Target, a C2H2-type domain-containing protein from Thermoprotei: MQEVPEGVTEALRYLVVKVLAGDVVILYALKEYLIDGESPSTLSHKYRIGKFKLRGYIQRVVEKAGNYRVAQAIVRTAFSSLAALTPIVVKVPGGYYCTVCGRILTMNPERHVRLEHKDLVDRVVADCVKLAKRSKS

Starting minibinder, 87 residues: MLSSFSSEERRAIGEFILDAADRGVSILKVYIQLVVLYRAAGDEEVEEKIQELFSERFMKEIKEAGGNPIDVNDPEELKKLAEKLLQ

Predicted starting complex, target first:
Amino acid sequence: MQEVPEGVTEALRYLVVKVLAGDVVILYALKEYLIDGESPSTLSHKYRIGKFKLRGYIQRVVEKAGNYRVAQAIVRTAFSSLAALTPIVVKVPGGYYCTVCGRILTMNPERHVRLEHKDLVDRVVADCVKLAKRSKS
Amino acid sequence: MLSSFSSEERRAIGEFILDAADRGVSILKVYIQLVVLYRAAGDEEVEEKIQELFSERFMKEIKEAGGNPIDVNDPEELKKLAEKLLQ
Repeated sequence: MQEVPEGVTEALRYLVVKVLAGDVVILYALKEYLIDGESPSTLSHKYRIGKFKLRGYIQRVVEKAGNYRVAQAIVRTAFSSLAALTPIVVKVPGGYYCTVCGRILTMNPERHVRLEHKDLVDRVVADCVKLAKRSKS
Repeated sequence: MLSSFSSEERRAIGEFILDAADRGVSILKVYIQLVVLYRAAGDEEVEEKIQELFSERFMKEIKEAGGNPIDVNDPEELKKLAEKLLQ
């Protein structure tokens, strides 16, 4: 596969940022929705994610991917790589702590990861793209 | 804090942490894996006890680091935590 559609890269970047920011539970909920066919209501209850919040995550991934089937393919091929990532932000008493910066954050963790750790995000996304190409072959 | 876990919970969690430490898995990864496991199983009480245990541990490390980044890959700290659970 010579070139990966921009939507695939954008959807992967969205997911990478969420996982690095510590929102890993949403990855499992998305996988069970897109791959296993579980309902958003069941997953909202199971993972204790607000129903509108979960639907928003699903919508965002599908929009970036371009359509539902591409979103399914992205998660199916990249889930193992995404689940293997170690977050760099952890929730602690007092807020969110970035283990790379060594400080409690003053902004939203996802924004912090996107703005202050762009090089890391780019490298992880590139790795995920490489692995997705290999699983297609 | 450790007394809030049942004997079975202490064994299961302690053995999971010890195995992860032997494989060089970071403490953040271990924490997330345990949270996902117990949340998916519907064991809200156990999940909350895990969150409390690890939150106390992270705050101790942050204070001891004195503004430096904490070492999330230190297997000896994970082994110590596992040993306390397995006592």

The site spans two kinds of surface on the target. One is largely helical, with V24, V25, Y28 and Y47 beside the charged loop residue R48. The other consists of strands and loops, including P87, V90, V92, P93, Y97 and T99. The binder meets them with its second and third helices and the loop that follows.

All structures and binding effects described here are computed, not measured in a laboratory. Each candidate is made from the current lead and compared with it, beginning with the starting design.

## Candidate 1: L28R+F58G

Binder residues L28, on helix 2, and F58, on helix 3, both rest against target V90. With L28R+F58G, computed binding goes down sharply, and the model cannot place the binder reliably. A charged arginine and a glycine with no side chain probably leave V90 without its nonpolar cover, though their effects cannot be separated. The starting design remains the lead.

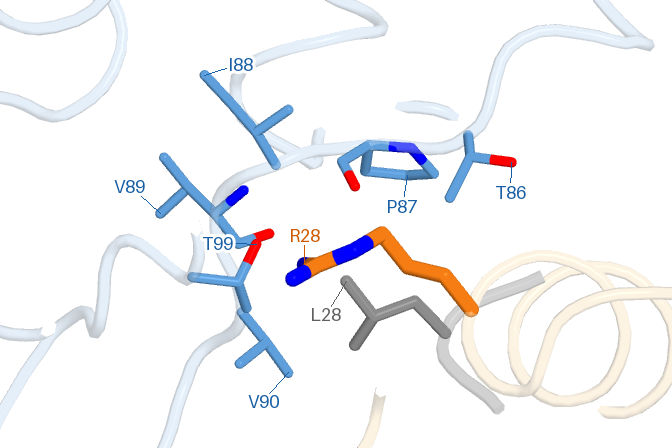
L28R on the earlier design's pose near target P87, V90 and T99, with the old side chain gray, the new one orange and target residues blue. In every panel, a dashed line is a polar contact in that particular model; only those that persist from model to model count as bonds in the text.

## Candidate 2: K29Q+D43N

The binder's K29, on helix 2, hydrogen-bonds to the backbone of target A83 and L85 and touches A84. Its loop residue D43 has no lasting contact. The pair is predicted to be helpful and becomes the current lead.

Q29 keeps those hydrogen bonds and also packs against target L85, while binder L28 gains target P87. A neutral amide may serve this backbone at a lower cost of burial than lysine, but D43N could also contribute.

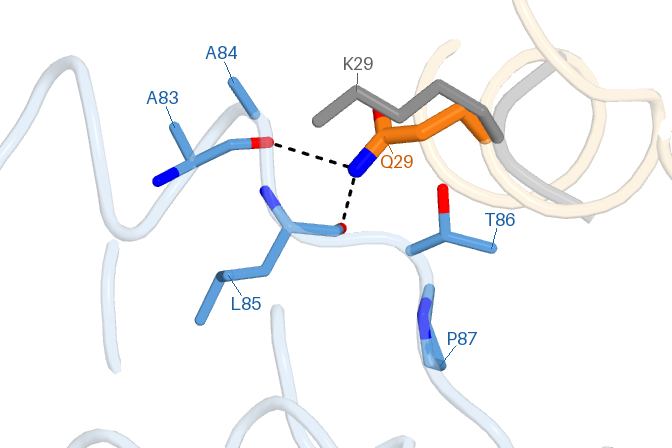
K29Q beside target A83, A84 and L85.

## Candidate 3: V72Q

V72, in the binder's loop after helix 3, lies against target T99. With glutamine there, predicted binding is weaker. Q72 forms a hydrogen bond to the backbone of target P87 but gives up T99. The new bond apparently does not repay the lost packing, and valine stays.

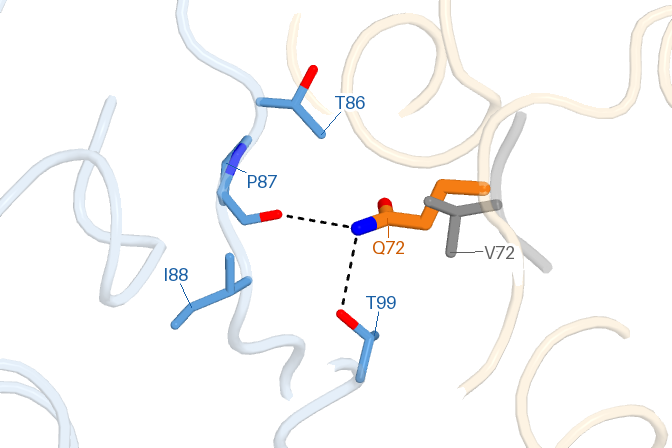
V72Q with target P87 and T99.

## Candidate 4: R39T+I62L

R39, on binder helix 2, lies along target V25, Y47 and R48 and hydrogen-bonds to the Y47 backbone, despite sharing a positive charge with R48. I62, on helix 3, touches target Y97.

This candidate is much less likely to bind, by the model, and is dropped. No dependable binding arrangement emerges. Threonine lacks arginine's reach and leucine branches differently from isoleucine, so either could be responsible.

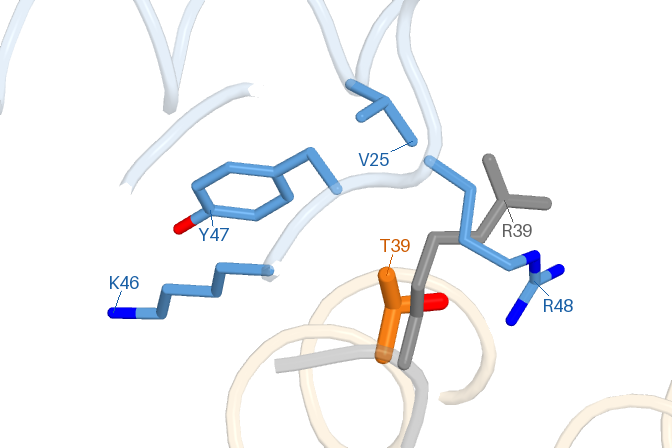
R39T near target V25, Y47 and R48.

## Candidate 5: I32N

In the current lead, I32 on helix 2 contacts target V24 and P87. Replacing it with asparagine makes computed binding go up, and I32N is carried forward.

N32 retains only V24, and binder Q29 loses its hydrogen bond to target A83. The contacts do not explain the gain, although the substitution stands alone and so earns the credit.

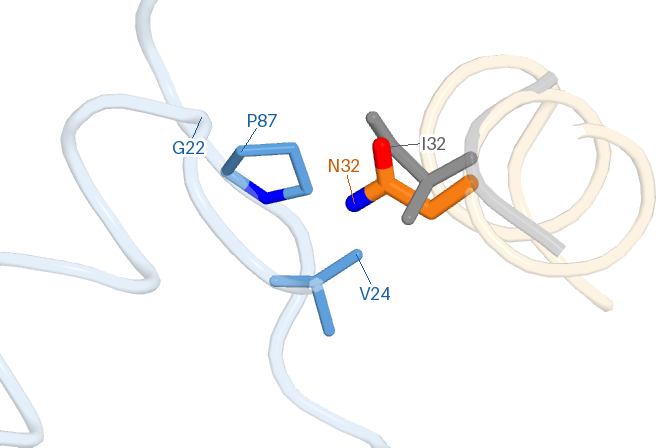
I32N with target G22, V24 and P87.

## Candidate 6: L2I+L28S

L2, near the binder's N-terminus, makes no regular contact, whereas L28 now nestles among target T86, P87 and V90. Predicted binding is far weaker with both replaced, and the model finds no convincing placement. The likelier cause is the small, polar serine, which cannot fill leucine's space. The lead is unchanged.

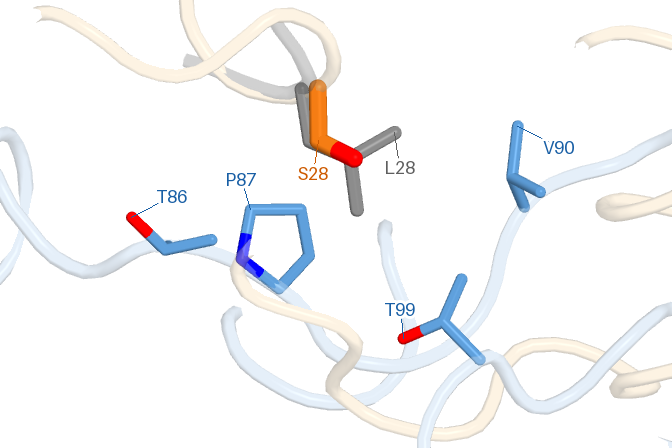
L28S on the earlier design's pose, with target T86, P87 and V90.

## Candidate 7: N32S+A40P+I62V

On binder helix 2, N32 touches target V24 and A40 touches target Y47. On helix 3, I62 now spans target V92 and Y97. The combination is predicted to be very harmful and is set aside.

S32 only grazes the target, P40 moves to target K46, and V62 keeps Y97 alone. The binder also loses hydrogen bonds from S26 to target T86 and from Q29 to target A84. Shorter side chains and a proline that may distort the helix are all plausible causes.

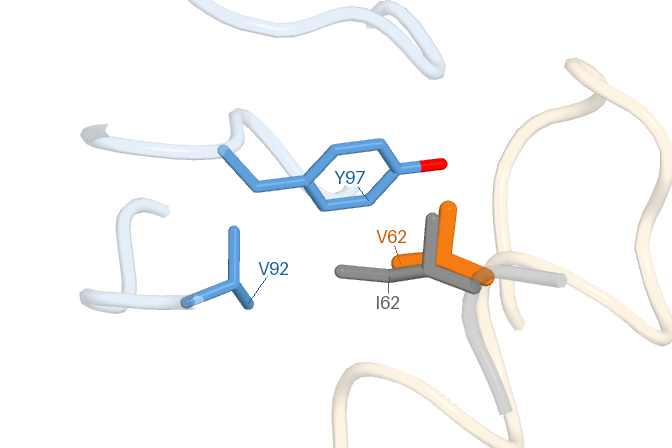
I62V beside target V92 and Y97.

## Candidate 8: L28S+E64K

Here the binder's L28, which covers target T86, P87 and V90, changes along with E64, a helix 3 residue with no persistent contact. Computed binding falls steeply, with no reliable docking, and the lead stays. A similar result with a different partner substitution strengthens the suspicion against serine at 28.

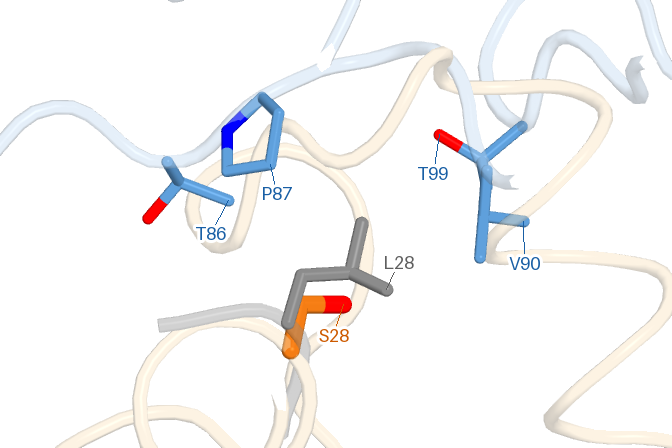
L28S overlaid on the earlier design's pose near target T86, P87 and V90.

## Candidate 9: S26T+I62Q

The binder's loop residue S26 touches and hydrogen-bonds to target T86, while I62 lies on target V92 and Y97. By the model, this pair makes binding less likely, so it is not kept.

T26 preserves the hydrogen bond, but Q62 loses V92. Binder S55 picks up that valine, while M59, P69 and I70 lose packing. Isoleucine's nonpolar shape may suit this patch better, although S26T could share the blame.

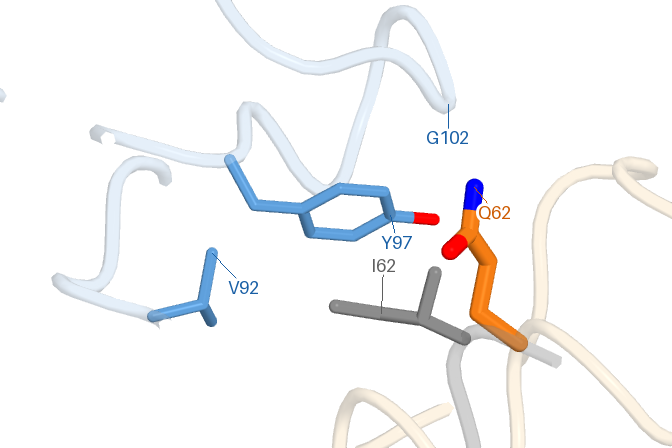
I62Q with target V92, Y97 and G102.

## Candidate 10: L28M+R39I

These substitutions touch both target surfaces: binder L28 sits on T86, P87 and V90, and binder R39 on V25, Y47 and R48. Predicted binding is much weaker, the binder has no trustworthy position, and the lead holds.

Methionine is nonpolar but shaped differently from leucine. Isoleucine removes the like-charge pairing with target R48, but also any side-chain hydrogen bond. Either change might account for the loss.

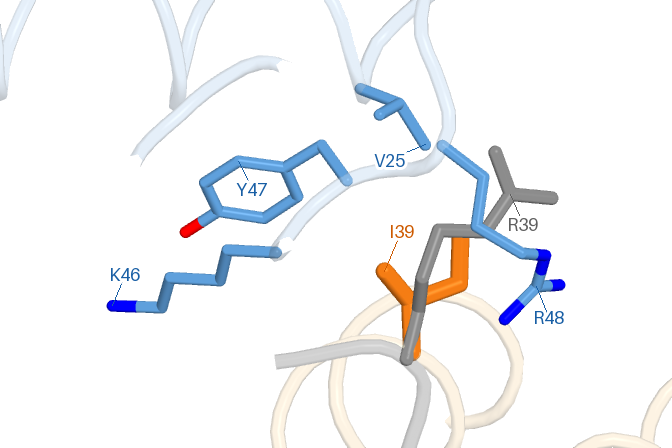
R39I on the earlier design's pose, with target V25, Y47 and R48.

## Candidate 11: A40M

The binder's small A40 sits against target Y47. Enlarging it to methionine is predicted to be harmful, and alanine is retained.

M40 reaches target Y28 and K46 as well as Y47. Farther away, binder S26 loses its hydrogen bond to target T86, I62 loses target V92, and I70 trades a backbone bond with target T99 for one with Y97. The added bulk may nudge the whole binder, so more local contact need not mean a better fit.

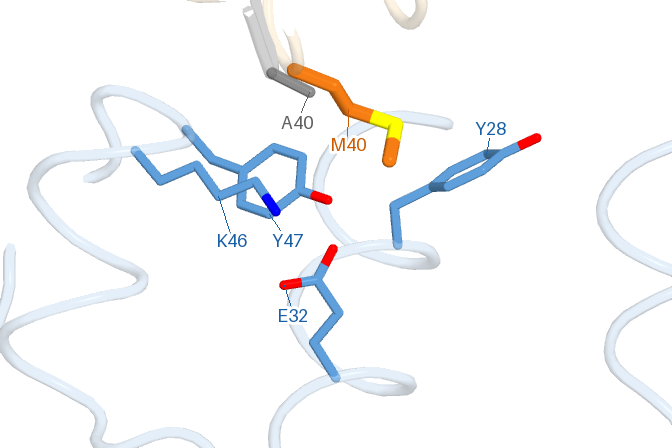
A40M among target Y28, K46 and Y47.

## Candidate 12: I27M+L28S+M59L

On binder helix 2, I27 has no steady contact and L28 meets target T86, P87 and V90. On helix 3, M59 covers target V92 and P93. Computed binding goes down a long way, leaving the lead in place.

The binder shifts. S28 hydrogen-bonds to target T86 but abandons P87 and V90, and L59 merely brushes target Y97 and T99. Binder N32 finds new backbone partners in target A83 and L85, yet these polar contacts seem a poor replacement for the packing.

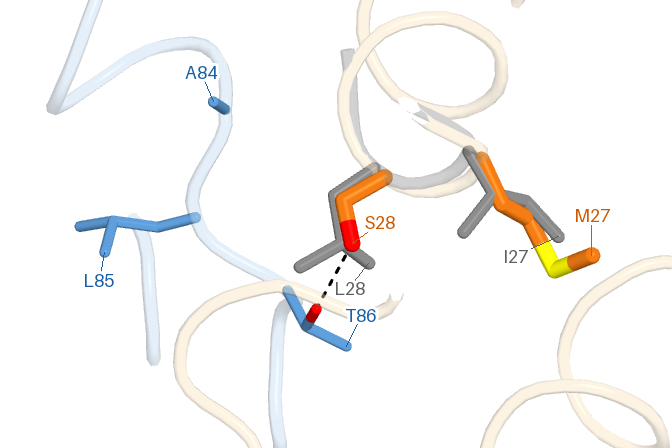
L28S and I27M, with the binders superimposed near target A84, L85 and T86.

## Candidate 13: P69K+I70H

In the binder's loop, P69 touches target V100, while I70 packs against target Y97 and makes a backbone hydrogen bond with T99. Predicted binding is weaker after the double substitution, which is discarded.

K69 adds a hydrogen bond to the V100 backbone, but H70 hardly reaches Y97 or T99. Binder I62 and V72 lose packing too. The loop may depend on proline's rigidity, isoleucine's nonpolar surface, or both.

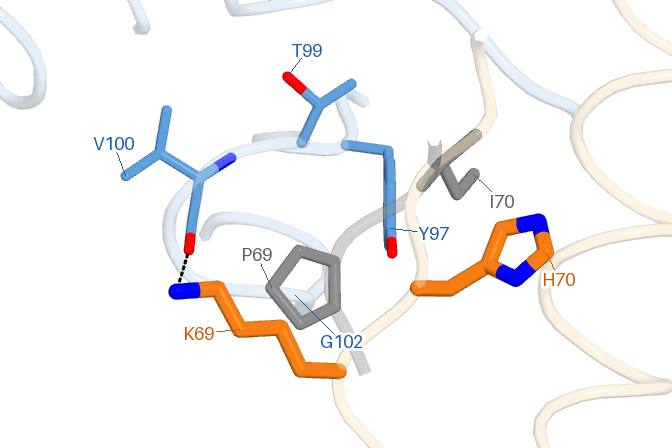
P69K and I70H beside target Y97, T99 and V100.

## Candidate 14: L53V+M59L+L85F

Of these binder residues, only M59 regularly touches the target, at V92 and P93. L53 on helix 3 and L85 on helix 4 do not. The candidate is more likely to bind, by the model, and takes over as the current lead.

L59 keeps P93, while V53 and F85 stay off the interface. The binder's loop resettles, with P69 moving from target V100 to G102 and I70 switching its backbone bond from target T99 to Y97. Binder S26 loses its hydrogen bond. Altered packing within the binder might help, but no single substitution can be credited.

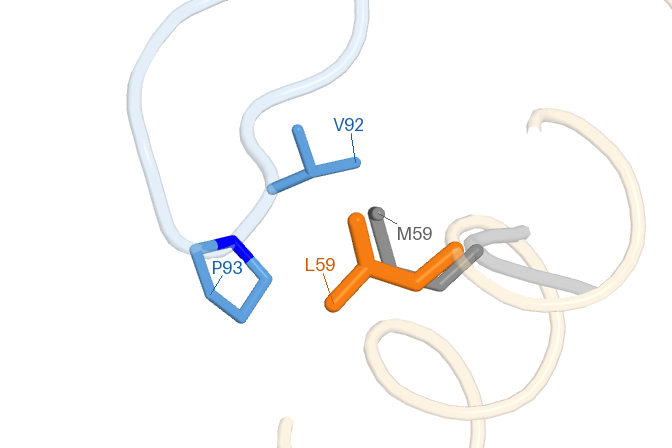
M59L with target V92 and P93.

## Candidate 15: L2I+L28S+Q87S

L2 and Q87, at opposite ends of the binder, have no lasting contacts, and L28 now rests on target P87 and V90. This set is predicted to be severely harmful and is not adopted.

S28 again hydrogen-bonds to target T86 as the binder slips, and binder Y31 loses target V90. Leucine probably helps hold its neighbors in register.

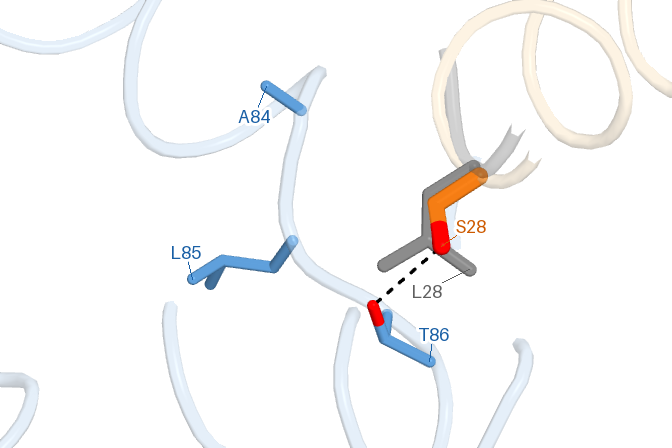
L28S in superimposed binders, with target A84, L85 and T86.

## Candidate 16: D71N

D71 lies in the binder's loop between I70 and V72, with no steady contact of its own. Changing it to asparagine is predicted to be harmless but brings no clear gain, so the lead keeps D71. N71 also stays clear of the target, which suggests this charge matters little, although binder V36 loses touch with target V25.

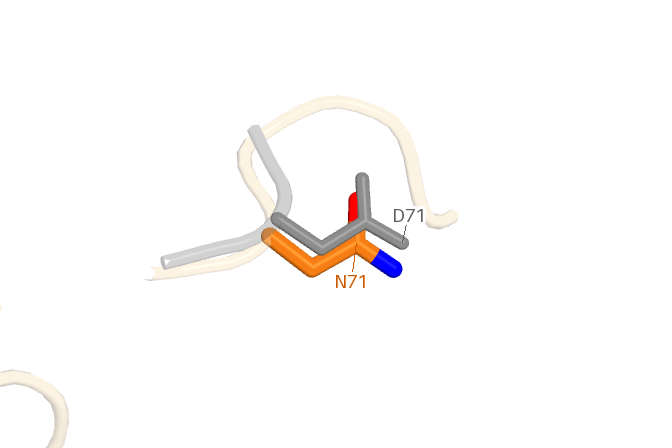
D71N, with no target residue close enough to draw.

## Candidate 17: L28S+K84E

The binder's L28 contacts target P87 and V90, while its K84, on helix 4, is off the interface. Computed binding drops heavily, and the lead stands.

The binder adopts a different orientation, with S28 bonded to target T86. Serine at 28 is never tested alone, but large predicted losses with such varied partners point to it as the common cause.

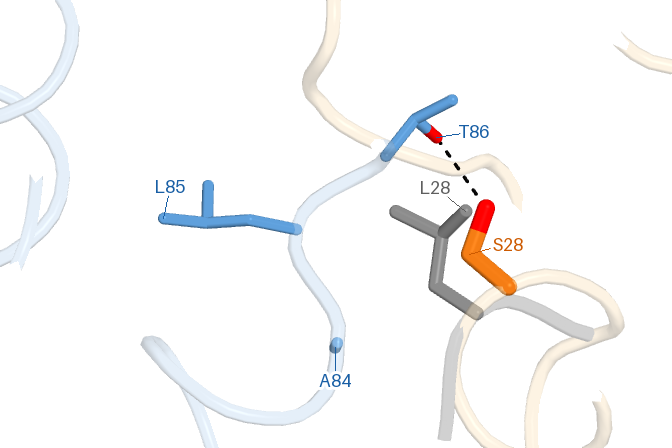
L28S beside target A84, L85 and T86, with the binders overlaid.

## Candidate 18: L28V+F58E

Binder L28 and F58 share target V90, and L28 also touches P87. With valine and glutamate in their places, predicted binding is far weaker and the model settles on no credible complex. Valine has less reach, and glutamate brings a charge to a nonpolar surface. Either could be costly, and neither is kept.

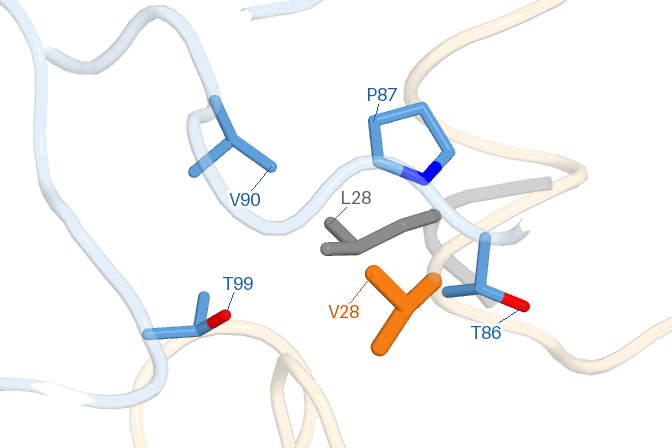
L28V near target T86, P87 and V90.

## The resulting design

Candidate 14 is the best overall, carrying K29Q+D43N+I32N+L53V+M59L+L85F. Its predicted binding is far stronger than that of the starting design, and its interface is modelled with confidence.

Final sequence: MLSSFSSEERRAIGEFILDAADRGVSILQVYNQLVVLYRAAGNEEVEEKIQEVFSERFLKEIKEAGGNPIDVNDPEELKKLAEKFLQ

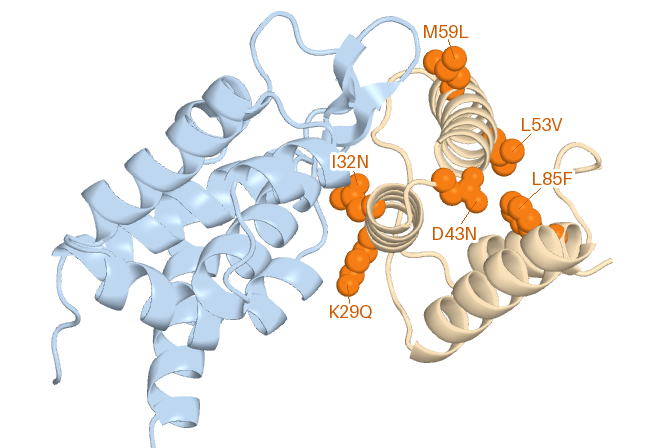
The final complex, with the target pale blue, the binder pale orange and the side chains that differ from the start as orange spheres.

## What this target wants

The predictions favor nonpolar cover over the target's strands and adjoining loops. Binder L28, Y31 and F58 gather around target V90, with L28 also reaching P87. Every candidate that replaces L28 fares much worse, though each carries other substitutions. Binder L59 on target P93, I62 on V92 and Y97, and the loop residues P69, I70 and V72 on G102, Y97 and T99 extend this surface.

On the target's helical side, the predictions favor keeping a long, hydrogen-bonding arginine at binder position 39 and a small alanine at 40, both against target Y47. Binder V36 covers target V25 and Y28, and binder E47 forms a salt bridge with target R48. Neutral amides suit binder positions 29 and 32, beside target A84 and V24, with the more direct evidence for N32.

The predictions argue against small or charged side chains facing target V90, against methionine's bulk at binder position 40, and against trading established packing for a new hydrogen bond.